# Minibinder mutations against lipopolysaccharide heptosyltransferase 1

The starting design is a 64-residue minibinder that lays two helices against lipopolysaccharide heptosyltransferase 1 from Pasteurellaceae. All structures and binding effects here come from evaluating computer-generated interfaces, not from measurement.

Target sequence: MIFFHSTTRDEKHWLEQEWKNLIEKMTALSVQIRLPWGNEKEKARAERLAQGKANVVVLPHLSLTDLAQQIAASQAVVSVDTGLAHLTAALDKPNITLYGATDPKLIGCYGKNQQYLFASNMAEISAEQVFSMLESRLNCCQ

Starting design: NRYTEDELERILDLAIAFAATAIRQGKPTSGYFSLYDRLDRAIRNGEVDDEIIDRIIREMEELQ

Backbone model:
Amino acid sequence: MIFFHSTTRDEKHWLEQEWKNLIEKMTALSVQIRLPWGNEKEKARAERLAQGKANVVVLPHLSLTDLAQQIAASQAVVSVDTGLAHLTAALDKPNITLYGATDPKLIGCYGKNQQYLFASNMAEISAEQVFSMLESRLNCCQ
Amino acid sequence: NRYTEDELERILDLAIAFAATAIRQGKPTSGYFSLYDRLDRAIRNGEVDDEIIDRIIREMEELQ
């Protein structure tokens, strides 16, 4: 799996603790999680999320072509509202996009393999909600 | 100098969104990928100047 944990505006970020909680739940399923990054701030966040987690890999810096290849090879994606969520949708990969500062009806990802969670604030989206949707999605796509 | 870090990240994000749109339309993506990688490299190397960014924006507009 890939987690796109970083975006352009602070209010569109999911709480770092909720990412950690989700990783804990995914560890119980023995799912490998890959964390890309584009800058030093994003790399530092990825390293904090991966700390002490054998199933979490911080990727090397990737070109956009290499990143598209990583998406294409992944089982599913969880993403905040960023251009990479739209790229994932265009590549028709299972994706859950988290919206807390933008209306998904206005700019949401398109496609039958695309799901989203929306709240008025990113802090209201829990790792439990995301994990429940992932379990349903992974079982369905067998 | 005229572009903040946030504005540069938005331009990177826009290039990805246009690449996604191009995929959906069955159009080439290589131009958007090249522009993304060029801007990303300039930012990472601290080689960003206004002329480079203005050219990237113009090239992105030409691809549309």

On binder helix 1, Asp13 hydrogen-bonds to target Thr82 and the Gly83 backbone, and Ile16 sits among target Leu64, Gly83, Leu84 and Leu87. On helix 2, binder Phe33, Tyr36 and Asp37 gather around target Leu64, while binder Asp40 and Arg44 hydrogen-bond to target His61. Each step mutates the template, the best design so far, and is compared with it.

Step 1. R10E and A17I on the binder: predicted binding goes up. On helix 1, Ile17 reaches target Gly83 and His86, where alanine made no lasting contact. Glu10 touches target Thr8 as arginine did, and binder Glu9 loses a hydrogen bond to target Asn39. Added nonpolar contact may help, as may replacing a positive charge near target Arg9. Both mutations enter the template.

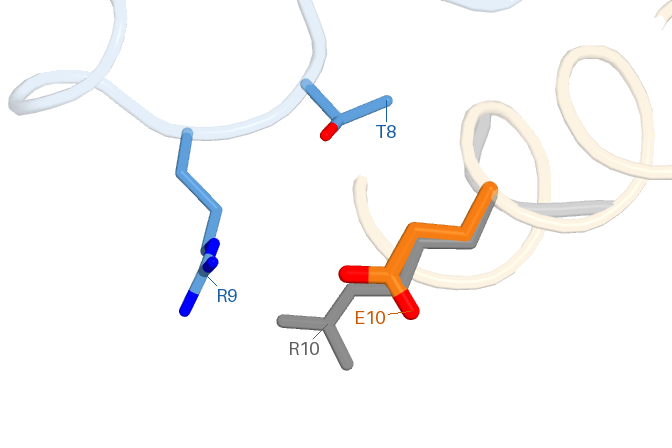
R10E near target Thr8 and Arg9, with the old side chain gray, the new one orange and target residues blue. Dashes in these pictures mark polar contacts in a single prediction; the discussion ignores those that don't recur across predictions.

Step 2. What I16H and I23V produce is much weaker predicted binding. His16 keeps target Leu64, Gly83 and Leu84 but loses Leu87, while Val23 still meets target Ala90. A polar ring among leucines is the likelier cause. The template stays.

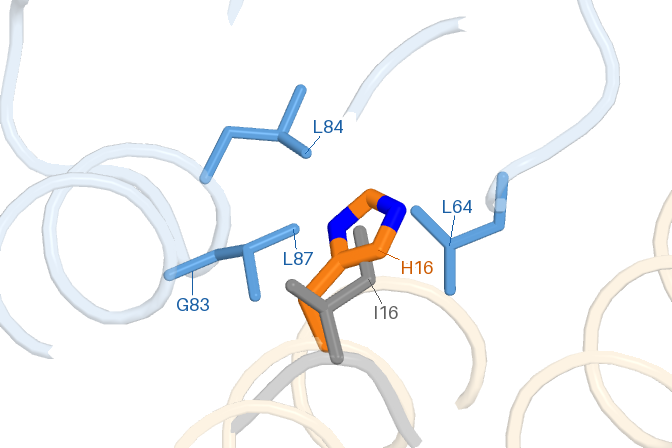
I16H with target Leu64, Gly83, Leu84 and Leu87.

Step 3. Given I17V, Y36D and R44Y, binding is expected to diminish. The shorter Val17 only grazes target Gly83 and His86, and Asp36 puts a charge against target Leu64 in place of a ring. Tyr44 trades a hydrogen bond to target His61 for contact with that residue and Trp37. Any of these could contribute, and none is kept.

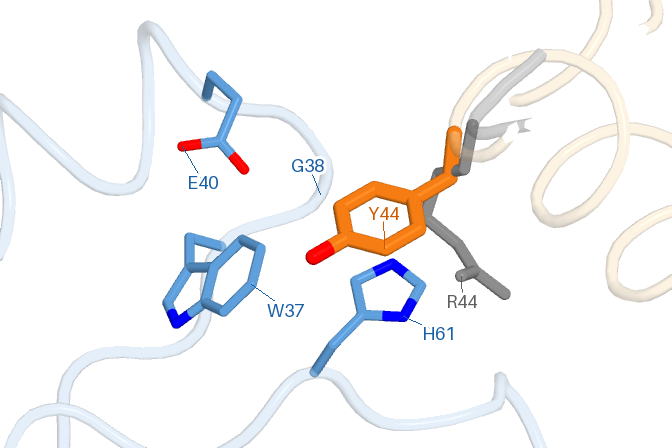
R44Y with target Trp37, Gly38, Glu40 and His61.

Step 4. The D13S, I17M, D40K variant is predicted to be a far weaker binder than the template. Ser13, apparently too short, loses the hydrogen bonds to target Thr82 and Gly83. Met17 retains only target His86, and Lys40 gives up the bond to target His61 to lie against Gly38. Both helices lose polar anchors, and the variant is dropped.

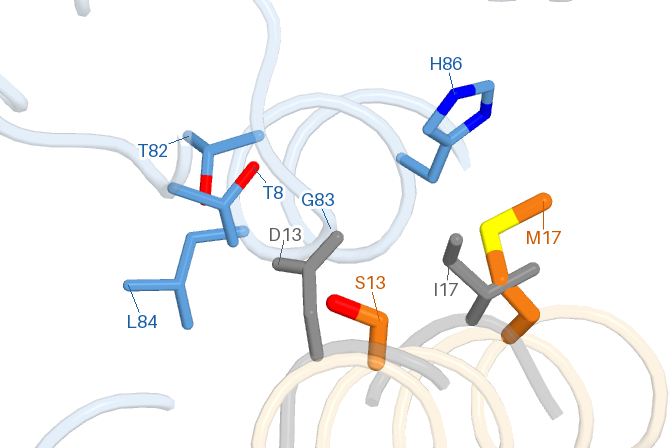
D13S and I17M with target Thr8, Thr82, Gly83, Leu84 and His86.

Step 5. The modelled grip of the D6Y, D13Q, F33A variant neither tightens nor loosens appreciably. Gln13 preserves the hydrogen bonds to target Thr82 and Gly83, suggesting that an amide can stand in for the acid. Ala33 keeps target Leu64 but loses Thr65 and Ala68, a loss that Tyr6 may offset by reaching target Thr8 and Arg9. The template is unchanged.

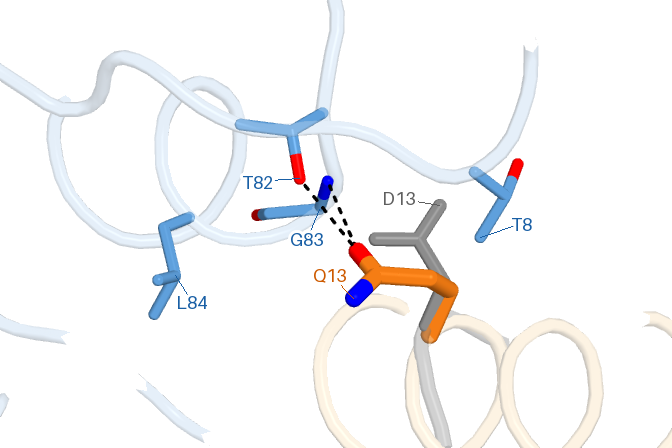
D13Q with target Thr8, Thr82, Gly83 and Leu84.

Step 6. The computed effect of L35V and R44Y on target engagement is negligible. Position 35 stays off the interface, and Tyr44 again exchanges its predecessor's hydrogen bond for contact with target Trp37 and His61. That exchange seems harmless, which points to I17V or Y36D as the problem in step 3. Neither mutation is adopted.

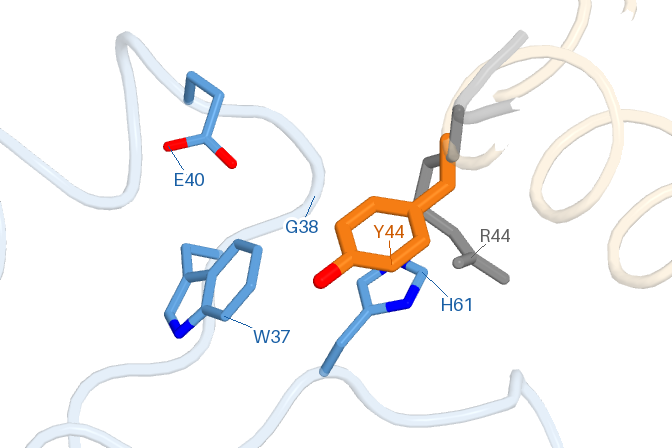
R44Y beside target Trp37, Gly38, Glu40 and His61.

Step 7. I16L, A20L and F33I on the binder: predicted binding falls sharply. The variant cannot be placed reliably, so its contacts are unknown. In the template, Ile16 fits among the target's leucines, Ala20 lies against target His86, and Phe33 covers target Leu64, Thr65 and Ala68. All the replacements are hydrophobic, so shape may be the difficulty. The template stays.

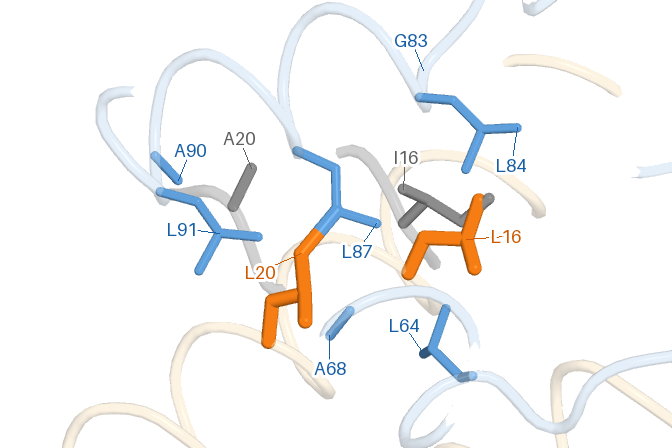
I16L and A20L with target Leu64, Ala68, Gly83, Leu84, Leu87, Ala90 and Leu91.

Step 8. What I16F, F33L and D40T produce is far weaker predicted binding, with no dependable placement on the target. A ring at binder position 16 may crowd target Gly83 and the nearby leucines, and the shorter Thr40 may not reach target His61. The causes cannot be separated, and nothing carries forward.

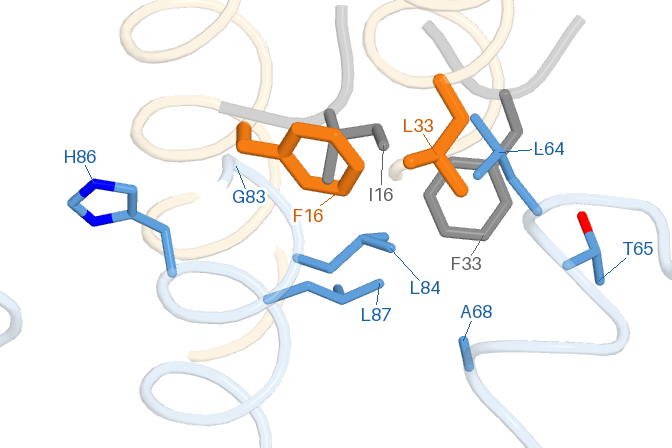
I16F and F33L with target Leu64, Thr65, Ala68, Gly83, Leu84, His86 and Leu87.

Step 9. Given I16Y, R24F and R44K, expected binding is greatly diminished, and the binding mode is again uncertain. The mutations replace the arginines that meet target Ala90 and His61 and bring a bulky, hydroxyl-bearing ring to the leucine patch. Since position 44 tolerates tyrosine and other Ile16 variants also fare badly, I16Y is the main suspect. The variant is set aside.

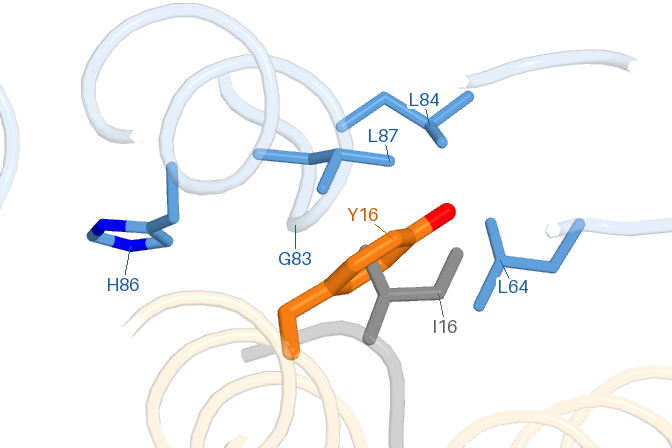
I16Y with target Leu64, Gly83, Leu84, His86 and Leu87.

Step 10. The E10R, F33W variant is a weaker predicted binder than the template. The restored Arg10 only brushes target Thr8. Trp33 keeps target Leu64 and gains Leu87 but leaves Thr65 and Ala68, while binder Asp37 loses contact with target Ser63. The larger ring may shift helix 2, or the returning positive charge may be unfavorable. Neither is kept.

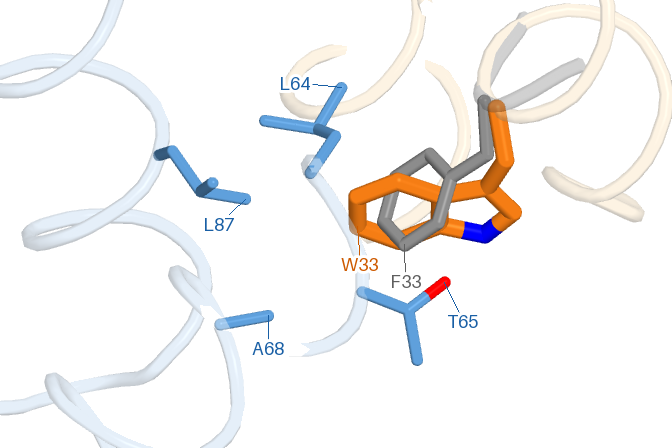
F33W with target Leu64, Thr65, Ala68 and Leu87.

Step 11. The modelled grip of the D6E, R44L variant is essentially unaltered. Glu6 just reaches target Thr8 and Arg9, and Leu44 rests against target His61 without hydrogen bonding. As in step 6, the arginine's bond looks dispensable. The template stays.

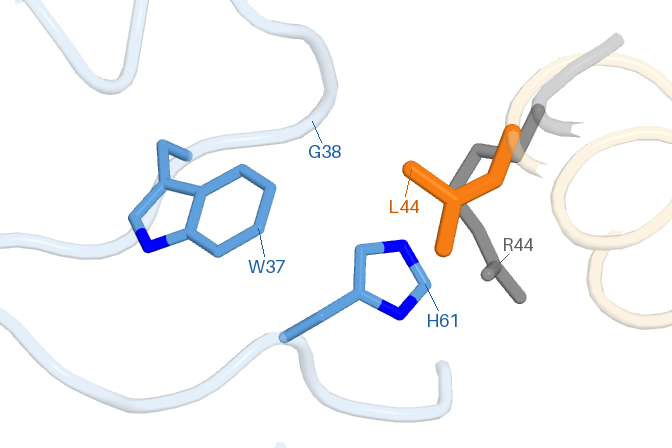
R44L with target Trp37, Gly38 and His61.

Step 12. With E9L and F33H, computed engagement is comparable to the template's. Leu9 removes a negative charge near target Glu42 but makes only glancing contact with target Thr8 and Asn39. His33 loses target Ala68, keeps Leu64 and Thr65, and hydrogen-bonds to the latter, perhaps an even trade. Neither mutation is adopted.

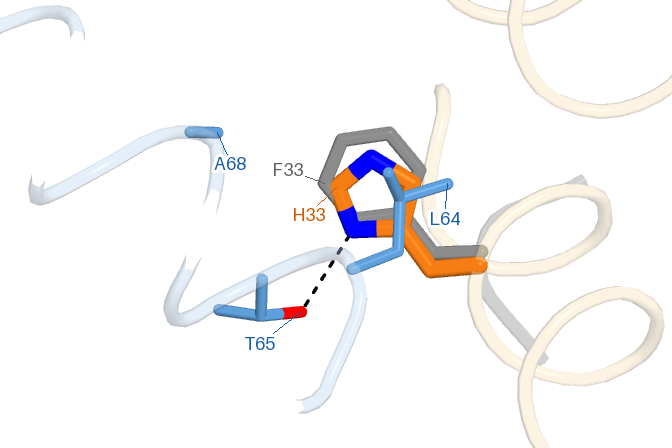
F33H with target Leu64, Thr65 and Ala68.

Step 13. D13K, A20N and R24H on the binder: predicted binding drops steeply, and no trustworthy pose emerges. Lysine cannot accept hydrogen bonds as Asp13 can at target Thr82 and Gly83. Asn20 adds polar bulk where alanine met target His86, and His24 shortens the side chain facing target Ala90. Blame may be shared, and the template stays.

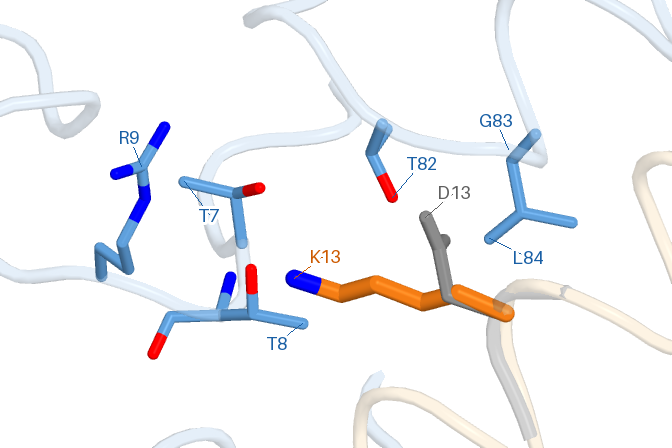
D13K, laid onto the earlier design's pose, with target Thr7, Thr8, Arg9, Thr82, Gly83 and Leu84.

Step 14. What N1S, Y36H and L39F produce is tighter predicted binding. His36 lies against target Leu64 as tyrosine did, while Ser1 in the terminal loop and Phe39 on helix 2 stay off the target, like the residues they replace. The contacts do not explain the gain, and no single mutation can be credited. All three enter the template.

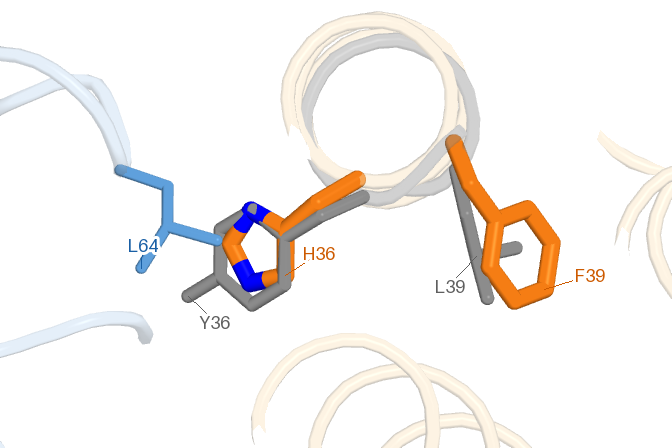
Y36H and L39F with target Leu64.

Step 15. Given E9R, D13R and D37N, binding is expected to be much diminished. Arg13 loses the hydrogen bonds to target Thr82 and Gly83 and brings positive charge near target Lys12, a plausible source of repulsion. Arg9 on the binder merely skims target Gly38. Asn37 keeps the bond to the target's Leu64 backbone and swaps contact with Ser63 for a bond to Thr65. The variant is dropped.

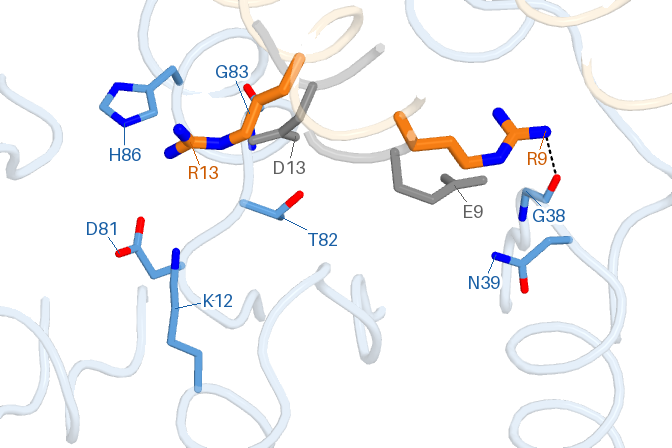
D13R and E9R with target Lys12, Gly38, Asn39, Asp81, Thr82, Gly83 and His86.

Step 16. The A20I, I23M variant is predicted to be a weaker binder than the template. Ile20 adds target Ala90 to alanine's contacts with His86 and Leu87, but Met23 leaves the target. Binder Asp13, Ile16 and Ile17 lose target Thr82, Leu87 and Gly83 respectively, as if extra bulk were levering helix 1 away. Neither mutation is kept.

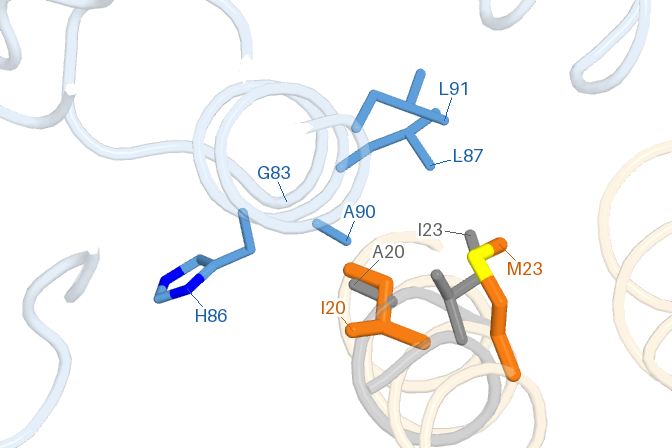
A20I and I23M with target Gly83, His86, Leu87, Ala90 and Leu91.

Step 17. The modelled grip of the D13H, R44Y variant loosens greatly. His13 still bonds to the target's Gly83 backbone but only touches Thr82, while Tyr44 again meets target Trp37 and His61. Because R44Y was tolerated on the earlier template, D13H is the probable cause. The template stays.

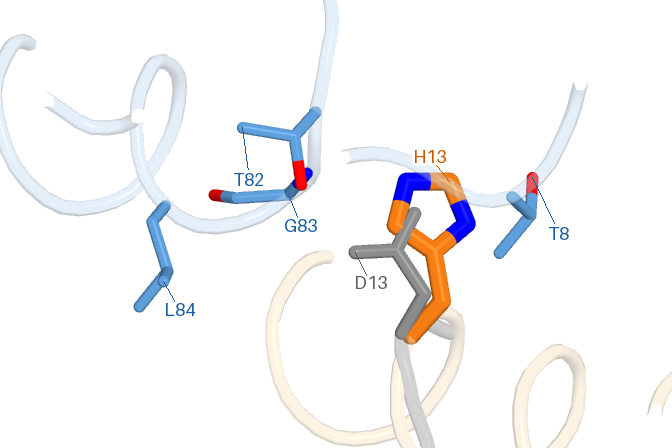
D13H with target Thr8, Thr82, Gly83 and Leu84.

The best design is the template from step 14, carrying N1S, R10E, A17I, Y36H and L39F. It is predicted to bind far better than the start, with a confidently modelled interface that includes a salt bridge from binder Glu10 to target Arg9.

Final design: SRYTEDELEEILDLAIIFAATAIRQGKPTSGYFSLHDRFDRAIRNGEVDDEIIDRIIREMEELQ

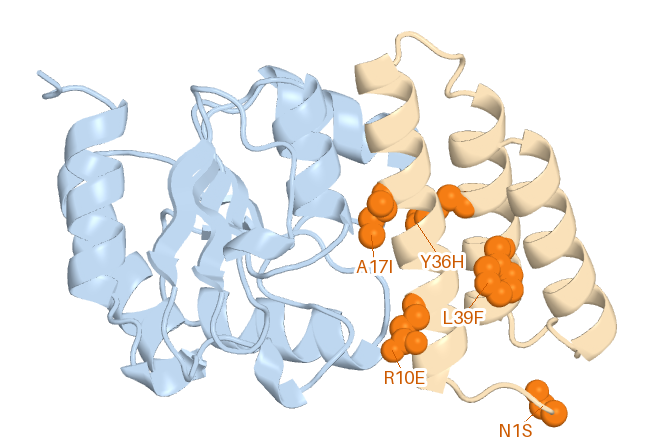
The final complex, with the target pale blue, the binder pale orange and side chains that differ from the start as orange spheres.

The predictions favor an interface built on binder helix 1, though these preferences are inferred from mutations made in combination. Position 13 needs hydrogen bonds to both target Thr82 and the Gly83 backbone, which aspartate or glutamine supplies. Variants with serine, histidine, lysine or arginine there fare much worse. Position 16 favors isoleucine among the target's leucines, and even the variant with leucine does poorly. Isoleucine at 17 and a small alanine at 20 suit the surface around target His86, with isoleucine at 23 against target Ala90 and glutamate at 10 beside target Arg9.

On helix 2, the favored design has histidine at 36 against target Leu64, and keeps aspartates at 37 and 40 to bond with the target's Leu64 backbone and His61. Positions 33 and 44 appear more forgiving, accepting alanine or histidine and tyrosine or leucine respectively, without a net gain. The predictions argue chiefly against positive charge at 13, rings at 16 and added bulk at 20.